The target was a DUF2591 domain-containing protein from Atlantibacter hermannii.

Target sequence: MKVKTSELSGVQLDYAVAWSVDWGQPVLHITSGGSFVELMGVVFSPTSNWSQCGPMIAEFGVWLSDDEGAFTASCKPHFDRAIYDAETPQIAICRAVVAAKLGDEVDIPDELMEVNHASS

Starting binder, a 67-residue helical miniprotein: MLNREDLEVLFLTDEQWEQMDNVSSEELSEFLKFQARIRKENPDPDEAFIEVMKRLKELLEEKLKNQ

Structure prediction before any mutation:
């Protein structure tokens, strides 16, 4: 299902980032305890983990800014695709990288639509 | 040109990045204002980026010293 990159959050955004960074083959896990993304043998949650999204700043040339607690980010070479109004800097960074690599809309597995469906 | 110090700021450690959780909203805002000033003052985006990352590394190392 197509989802706007600017509306991605949680595990949907983690999954989209995993396909954007080209660090390996992402694996999606659907469990009774919740869904998560595996990349390079570890749980991959850059939307909430600075040690995972921080290196993306240098790798993809991310510029971050804030405006009264809303975060904006853009990513080389598509600085014209800035992501506005993210709740956290990690989300802004992640959405900016996804927008630069995959575009303004991404395909999200239907299994993940149930996780974020009510929040969209 | 990239020297050893410049390369080190491009590859911060997991422990250093984890200290971002200890950066307050005010500290982050001050850092982002610094970033904006450096981008305006330095027309070379690669040099500006390295300068900004050096300042970030200093902030995170200060957090490590304080726990």
């Amino acid at each position: 299902m197509k989802v706007k990159t600017s509306e991605l959050s949680g595990v949907q955004l983690d999954y989209a980032v995993a396909w954007s960074v080209d660090w390996g083959q992402p694996v999606l896990h659907i469990t009774s305890g919740g869904s998560f993304v595996e990349l390079m043998g570890v749980v991959f949650s850059p939307t909430s983990n600075w040690s995972q999204c921080g290196p993306m700043i240098a790798e993809f040339g991310v510029w971050l800014s804030d405006d009264e607690g809303a975060f904006t980010a853009s990513c080389k070479p598509h600085f014209d695709r800035a992501i506005y109004d993210a709740e956290t800097p990690q989300i802004a960074i992640c959405r900016a990288v996804v927008a630069a690599k995959l575009g303004d809309e991404v395909d999200i597995p239907d299994e993940l639509m149930e996780v974020n469906h009510a929040s969209s | 040109m990239l020297n050893r110090e410049d390369l080190e700021v491009l590859f911060l450690t997991d422990e250093q990045w984890e200290q971002m959780d200890n950066v307050s909203s005010e500290e982050l805002s001050e850092f982002l204002k610094f970033q904006a000033r450096i981008r305006k003052e330095n027309p070379d985006p690669d040099e500006a980026f390295i300068e900004v990352m050096k300042r970030l590394k200093e902030l995170l190392e200060e957090k490590l010293k304080n726990q």

The site on the target combined a helical patch, including W50, S51, G54, P55, I57 and A58, with a stretch of strand running from W63 through L64 and S65 to D66. Target F71 and S74 also lay in strand structure, and G61, V62 and F79 in loops. None of the binders described here was made or assayed, so all structures and effects on binding are computational predictions.

In the starting model, the binder's second helix faced the helical patch, with D14 against target S51, M20 against target W50, and W17 spread over target W50, S51, G54, P55 and I57. From the third helix, L28 met target F71, L32 lay along target L64 to D66, and Q35 and R39 rested on target W63. F49, in the fourth helix, touched target I57, A58 and W63. This design was the first reference, and each mutant was built on, and compared with, the best design up to that point.

The first mutant combined Q35→Y and R39→V in the third helix, and predicted binding was reduced. Q35 had leaned on target W63 and hydrogen-bonded to the backbone of target L64. The tyrosine instead bonded to the backbone of target V62 and lay against L64, while the valine still reached W63. Either the rearrangement or the loss of the long arginine could have been responsible.

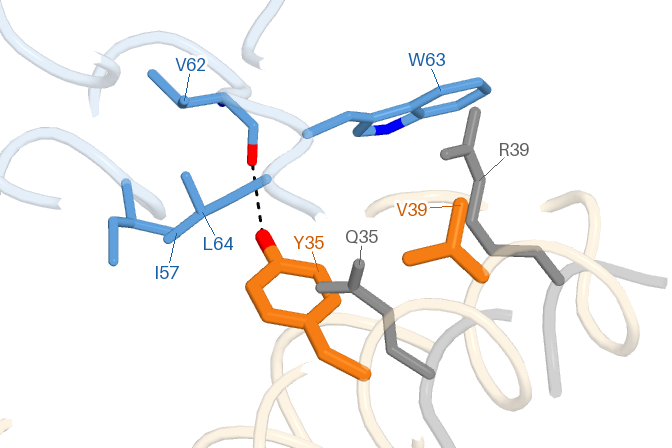
Q35→Y and R39→V near target I57, V62, W63 and L64, with old side chains in gray, new ones in orange and target residues in blue. Only one of the repeated predictions is pictured each time, with dashes for its possible hydrogen bonds; the text goes by what most predictions agree on, which may be fewer bonds.

With L28→M and F49→W, the modelled interaction got weaker. The leucine had sat against target F71, whereas the more flexible methionine only grazed target F71 and P89. The tryptophan kept the phenylalanine's partners, target I57, A58 and W63. Looser packing at position 28 was the visible loss, although the larger ring may also have carried a cost.

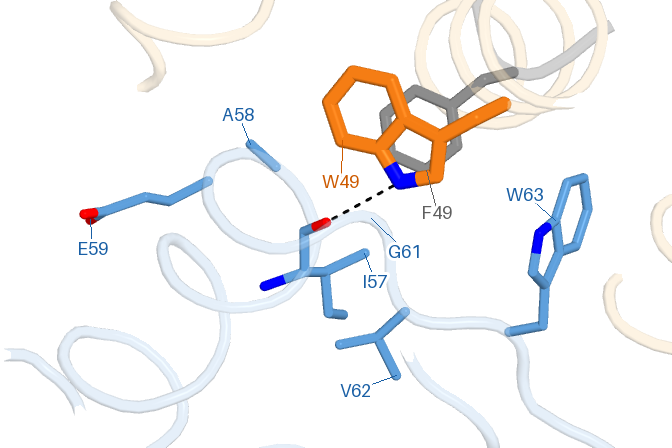
F49→W beside target I57, A58, E59, G61, V62 and W63.

Next came D14→E with Q35→K, for which predicted affinity was far lower. The binder could no longer be placed reliably, leaving no new contacts to read. Both target S51, touched by D14, and the strand at target W63 and L64, touched by Q35, had received new partners. Lysine can donate a hydrogen bond but cannot accept one, which might have suited that backbone poorly.

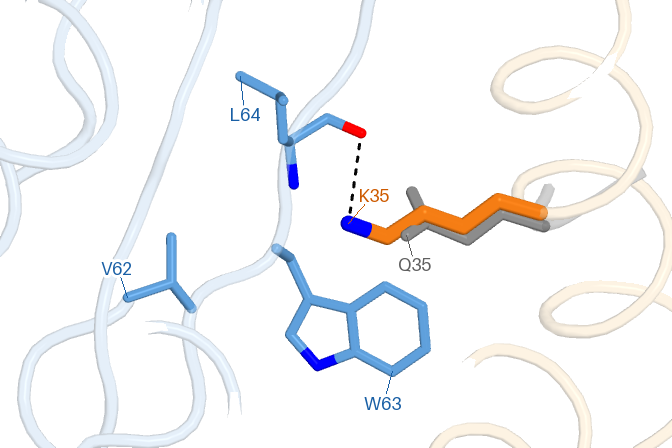
Q35→K with target V62, W63 and L64.

Pairing P45→E with F49→Y in the fourth helix left predicted binding essentially unchanged. The proline had only brushed target W63, and the glutamate reached target F79. The tyrosine retained the old ring contacts, added target G61, and hydrogen-bonded to the backbone of target I57 and A58. Extra contacts need not pay, perhaps because a polar group must give up water to make them.

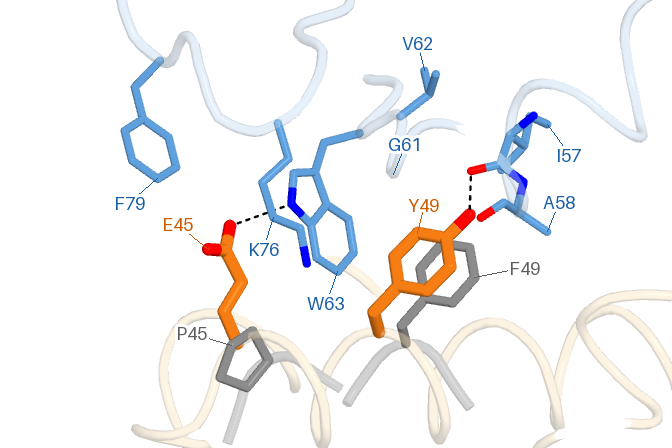
F49→Y and P45→E among target I57, A58, G61, W63 and F79.

The mutant carrying E18→Q and P45→E outperformed the reference in silico. In the second helix, E18 had scarcely reached target S51, but the glutamine formed a hydrogen bond with it. E45 again lay against target F79 and now also hydrogen-bonded to target W63, whose indole NH is a natural partner for a carboxylate. The credit could not be divided, and both mutations passed into the new reference.

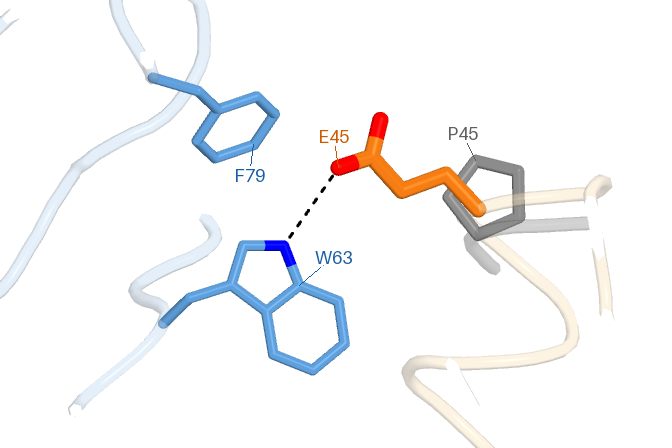
P45→E next to target W63 and F79.

Q18→K made no appreciable difference to predicted affinity. The lysine gave up the hydrogen bond to target S51 and kept only a faint contact, while binder F49 slipped away from target G61. This suggested that the bond from position 18 contributed little, and the reference kept its glutamine.

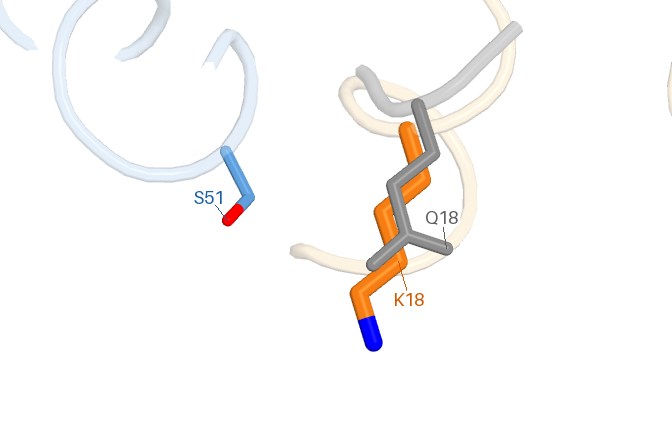
Q18→K alongside target S51.

Together, Q18→H and D21→M were expected to hurt binding severely. Q18 had bonded to target S51, and D21, a turn further along the helix, had skimmed target W50. No dependable model of the mutant complex emerged, so it remained unclear whether the histidine ring, the exchange of a charge for a hydrophobic chain, or both did the damage.

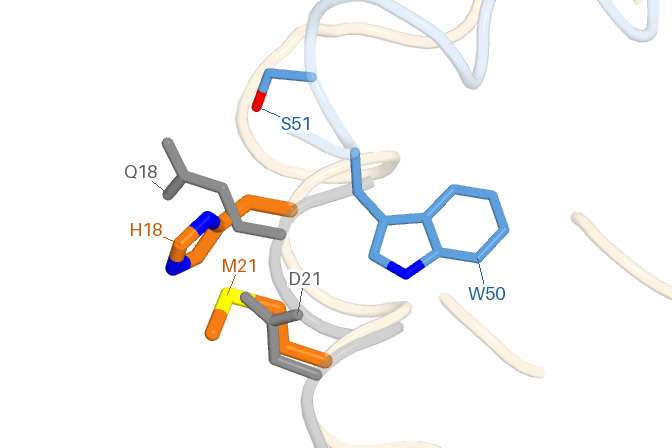
Q18→H and D21→M facing target W50 and S51.

After Q35→E, the modelled interaction was about as strong as before. Glutamate has nearly the shape of glutamine, and it preserved both the contact with target W63 and the bond to the backbone of target L64. Elsewhere, binder L32 gained target F71, D14 stopped packing against target S51, and E45 lost its hydrogen bond to target W63. These shifts may have offset one another, and the mutation was not kept.

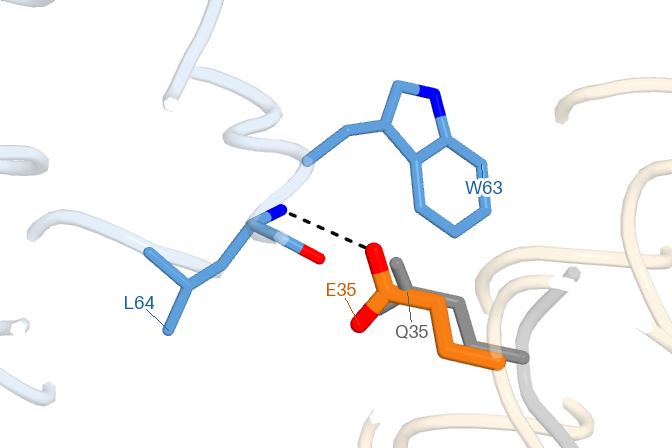
Q35→E with target W63 and L64.

The single mutation D14→A improved predicted binding. The aspartate had pressed against target S51, with a backbone hydrogen bond as well. Alanine touched that serine only lightly, and binder Q18 settled against it. Removing a charge from the edge of the interface may have lowered the cost of shedding water, and alanine also favors a helix. This mutant became the reference.

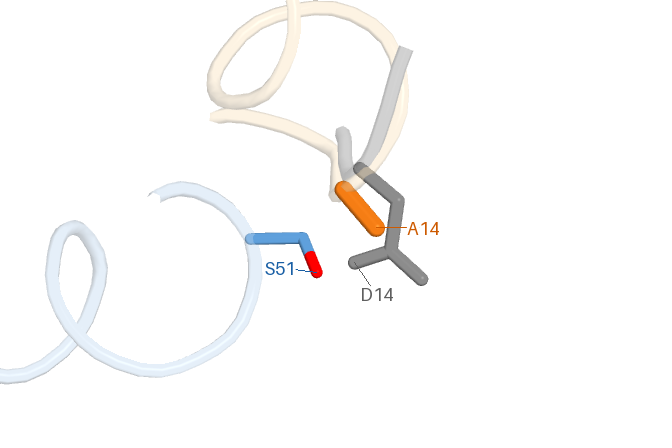
D14→A beside target S51.

When L32→K and R39→K were introduced together, predicted affinity fell steeply, and the binder's position became uncertain. L32 had provided a nonpolar surface along target L64, S65 and D66, and R39 had rested on target W63. Burying a charge in place of the leucine was a plausible cause, but neither lysine was examined alone.

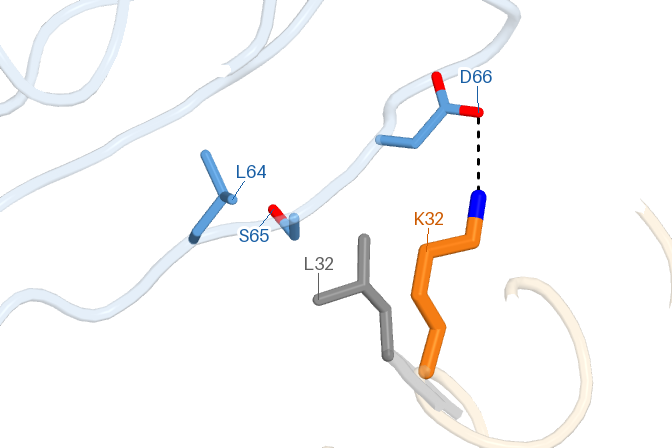
L32→K along target L64, S65 and D66.

The combination of L7→E and R39→L underperformed in silico. Position 7, in the first helix, had no consistent contact with the target before or after, so any effect there was presumably indirect. L39 still touched target W63, but binder E45 lost its hydrogen bond to that residue, hinting that the arginine helped organize its neighbors.

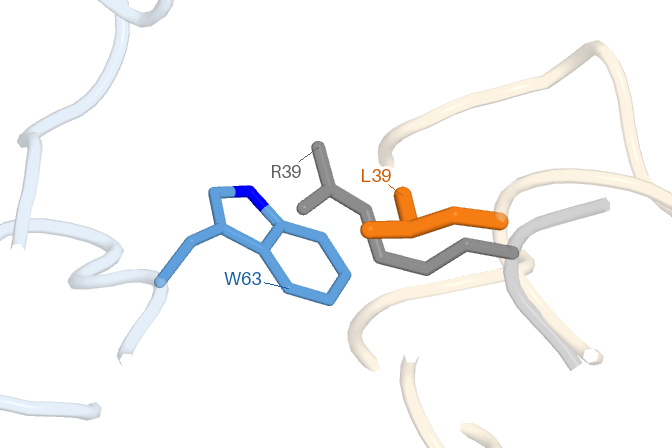
R39→L against target W63.

Q18→Y on its own made the modelled interaction much weaker. The glutamine had nestled against target S51, whereas the tyrosine mutant had no trustworthy bound arrangement. Since glutamate, glutamine and lysine had all been accommodated, and the mutant containing histidine had not, this position seemed to accept flexible polar chains more readily than rigid rings.

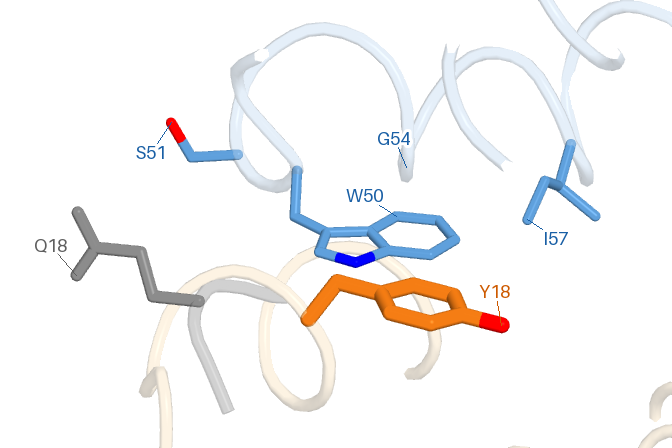
Q18→Y near target W50, S51, G54 and I57.

For M20→R, predicted binding was sharply reduced. Methionine had laid its pliable, nonpolar side chain on target W50, and with arginine there the complex could not be modelled with confidence. Arginine can stack on tryptophan in other settings, but this spot apparently preferred an uncharged partner.

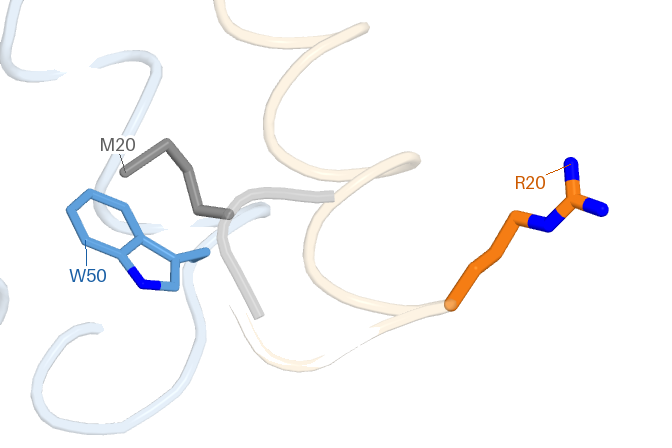
M20→R by target W50, with the mutant laid onto the earlier design's pose.

In the fourth helix, V52→F was expected to hurt binding badly. Both valine and phenylalanine contacted target W63, and binder S29 even gained a hydrogen bond to target D66, so the contacts did not explain the result. One possibility was that the large ring crowded a space fitted to valine.

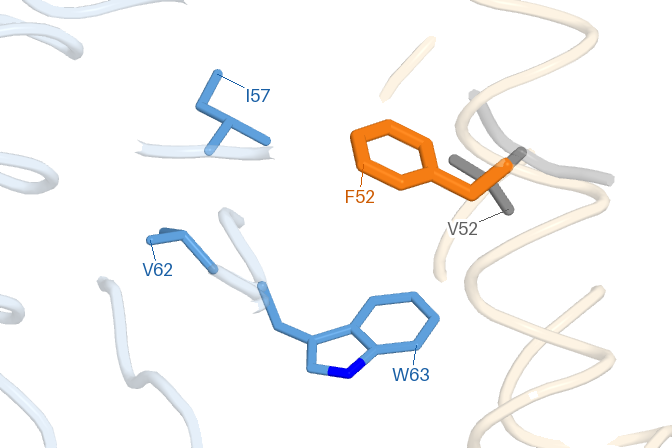
V52→F among target I57, V62 and W63.

R39→M gave a lower predicted affinity. Methionine still lay on target W63, yet binder E45 lost its hydrogen bond to that tryptophan and binder V52 lost its contact with it. This mutant isolated position 39 and showed that simply touching the ring was not enough. The arginine's length and positive charge probably helped hold the surrounding side chains in place.

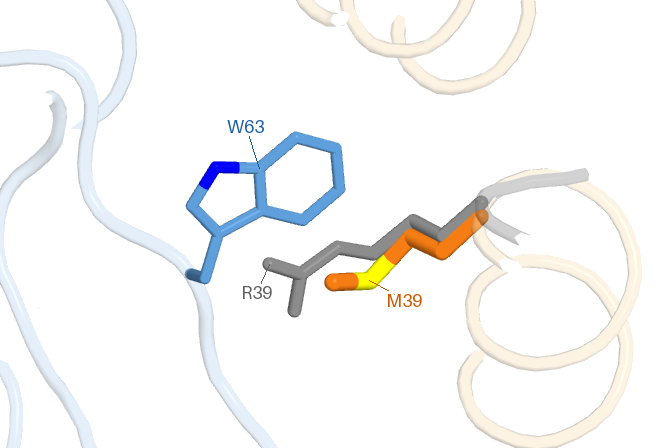
R39→M next to target W63.

With Q16→Y and Q35→S, the modelled interaction got stronger. Position 16, in the second helix, made no persistent target contact in either form. The short serine gave up the glutamine's bond to the backbone of target L64 and only skirted W63 and L64. Meanwhile binder L32 gained target F71, and Q18 drew away from target S51. The binder may have seated itself differently, but the contacts offered no clear explanation. Both mutations were carried into the reference.

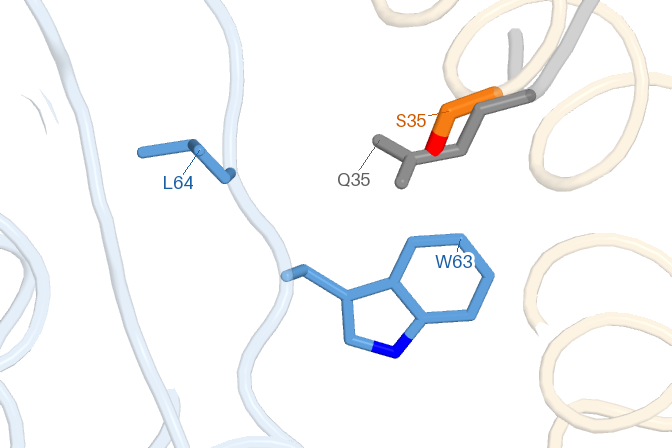
Q35→S beside target W63 and L64.

The mutation E45→D reduced predicted binding. Glutamate had both packed against target W63 and hydrogen-bonded to it, while aspartate, one carbon shorter, hardly reached it. Binder A48 also lost contact with that ring. A new contact from binder L10 to target A58 and a hydrogen bond from R39 to target S74 did not compensate. Because the charge was the same, reach appeared to matter.

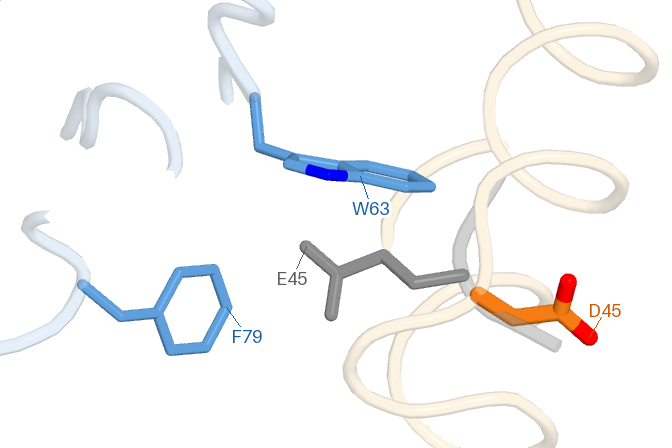
E45→D with target W63 and F79.

A mutant bearing M20→V and V52→I underperformed by a wide margin in silico, and no reliable placement was found for it. M20 had covered target W50, and V52 had touched target W63. Both replacements were hydrophobic, so shape was the likelier problem: valine may have been too short at position 20, or isoleucine too large at position 52.

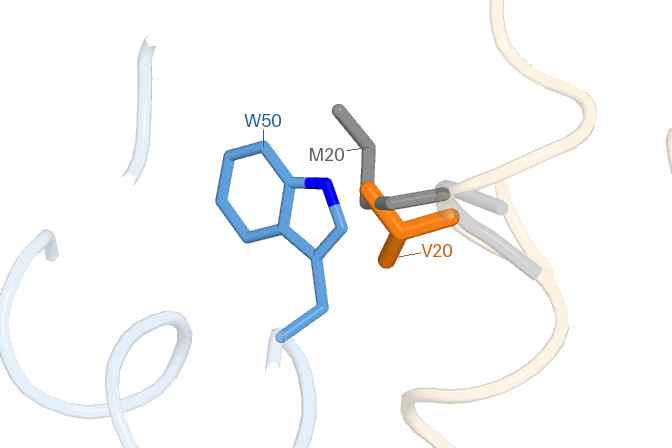
M20→V facing target W50.

Combining S35→D with R39→L lowered predicted affinity greatly. The aspartate lost even the serine's glancing contact with target W63 and L64. The leucine stayed on W63, but binder A48 came away from it. Replacing the arginine had already looked costly, and the aspartate may have added to the penalty, though its share was not isolated.

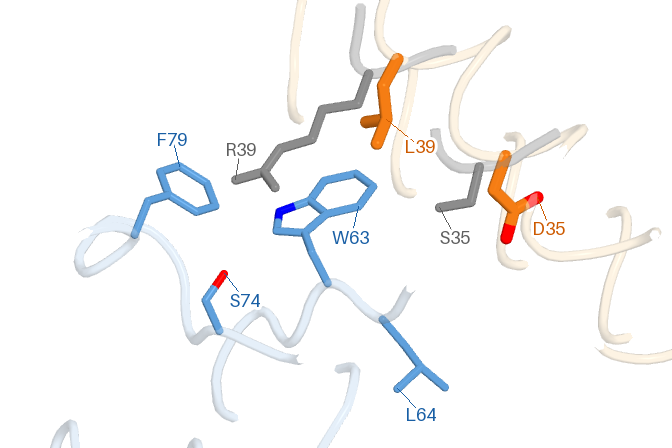
R39→L and S35→D near target W63, L64, S74 and F79.

The best design overall was therefore the reference carrying D14→A, Q16→Y, E18→Q, Q35→S and P45→E. Its predicted binding was far better than that of the starting binder, and its interface was modelled with confidence.

Final sequence: MLNREDLEVLFLTAEYWQQMDNVSSEELSEFLKFSARIRKENPDEDEAFIEVMKRLKELLEEKLKNQ

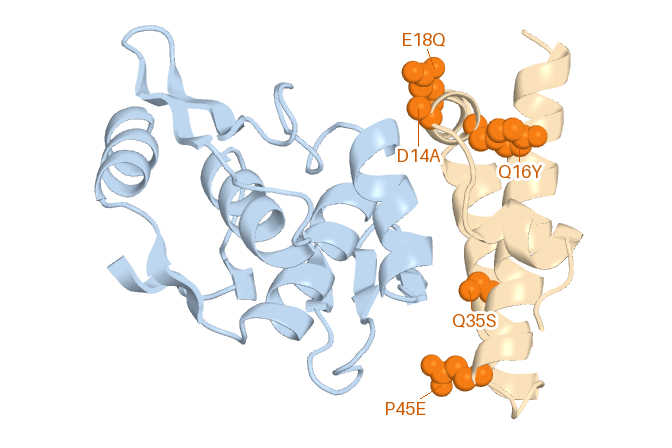
The whole final complex, with the target in pale blue, the binder in pale orange and the side chains that differ from the start as orange spheres.

Taken together, the predictions favored a binder built around the target's W50 and W63. On the helical patch, binder W17 covered target W50, G54, P55 and I57, although it was never varied, and position 20 did best as a long, uncharged methionine. Target W63 was surrounded by binder R39, E45, A48, F49 and V52. Here the models preferred arginine at 39, the reach of glutamate at 45 and a compact valine at 52. Phenylalanine sufficed at 49, where it joined binder M53 on target I57. The leucines at 28 and 32 supplied nonpolar contact with target F71, and L32 also with the strand from L64 to D66.

Around that core, the predictions favored alanine at 14, whose backbone bonded to target S51 in the final model, and a flexible polar residue at 18. Serine served at 35, at least alongside tyrosine at 16. The changes to avoid were an aromatic ring at 18 or 52, arginine at 20, a shorter acid at 45 and replacement of R39, with a charge at 32 also suspect. Added hydrogen bonds were no guarantee of higher predicted affinity, which seemed to depend more on preserving the fit around the two target tryptophans.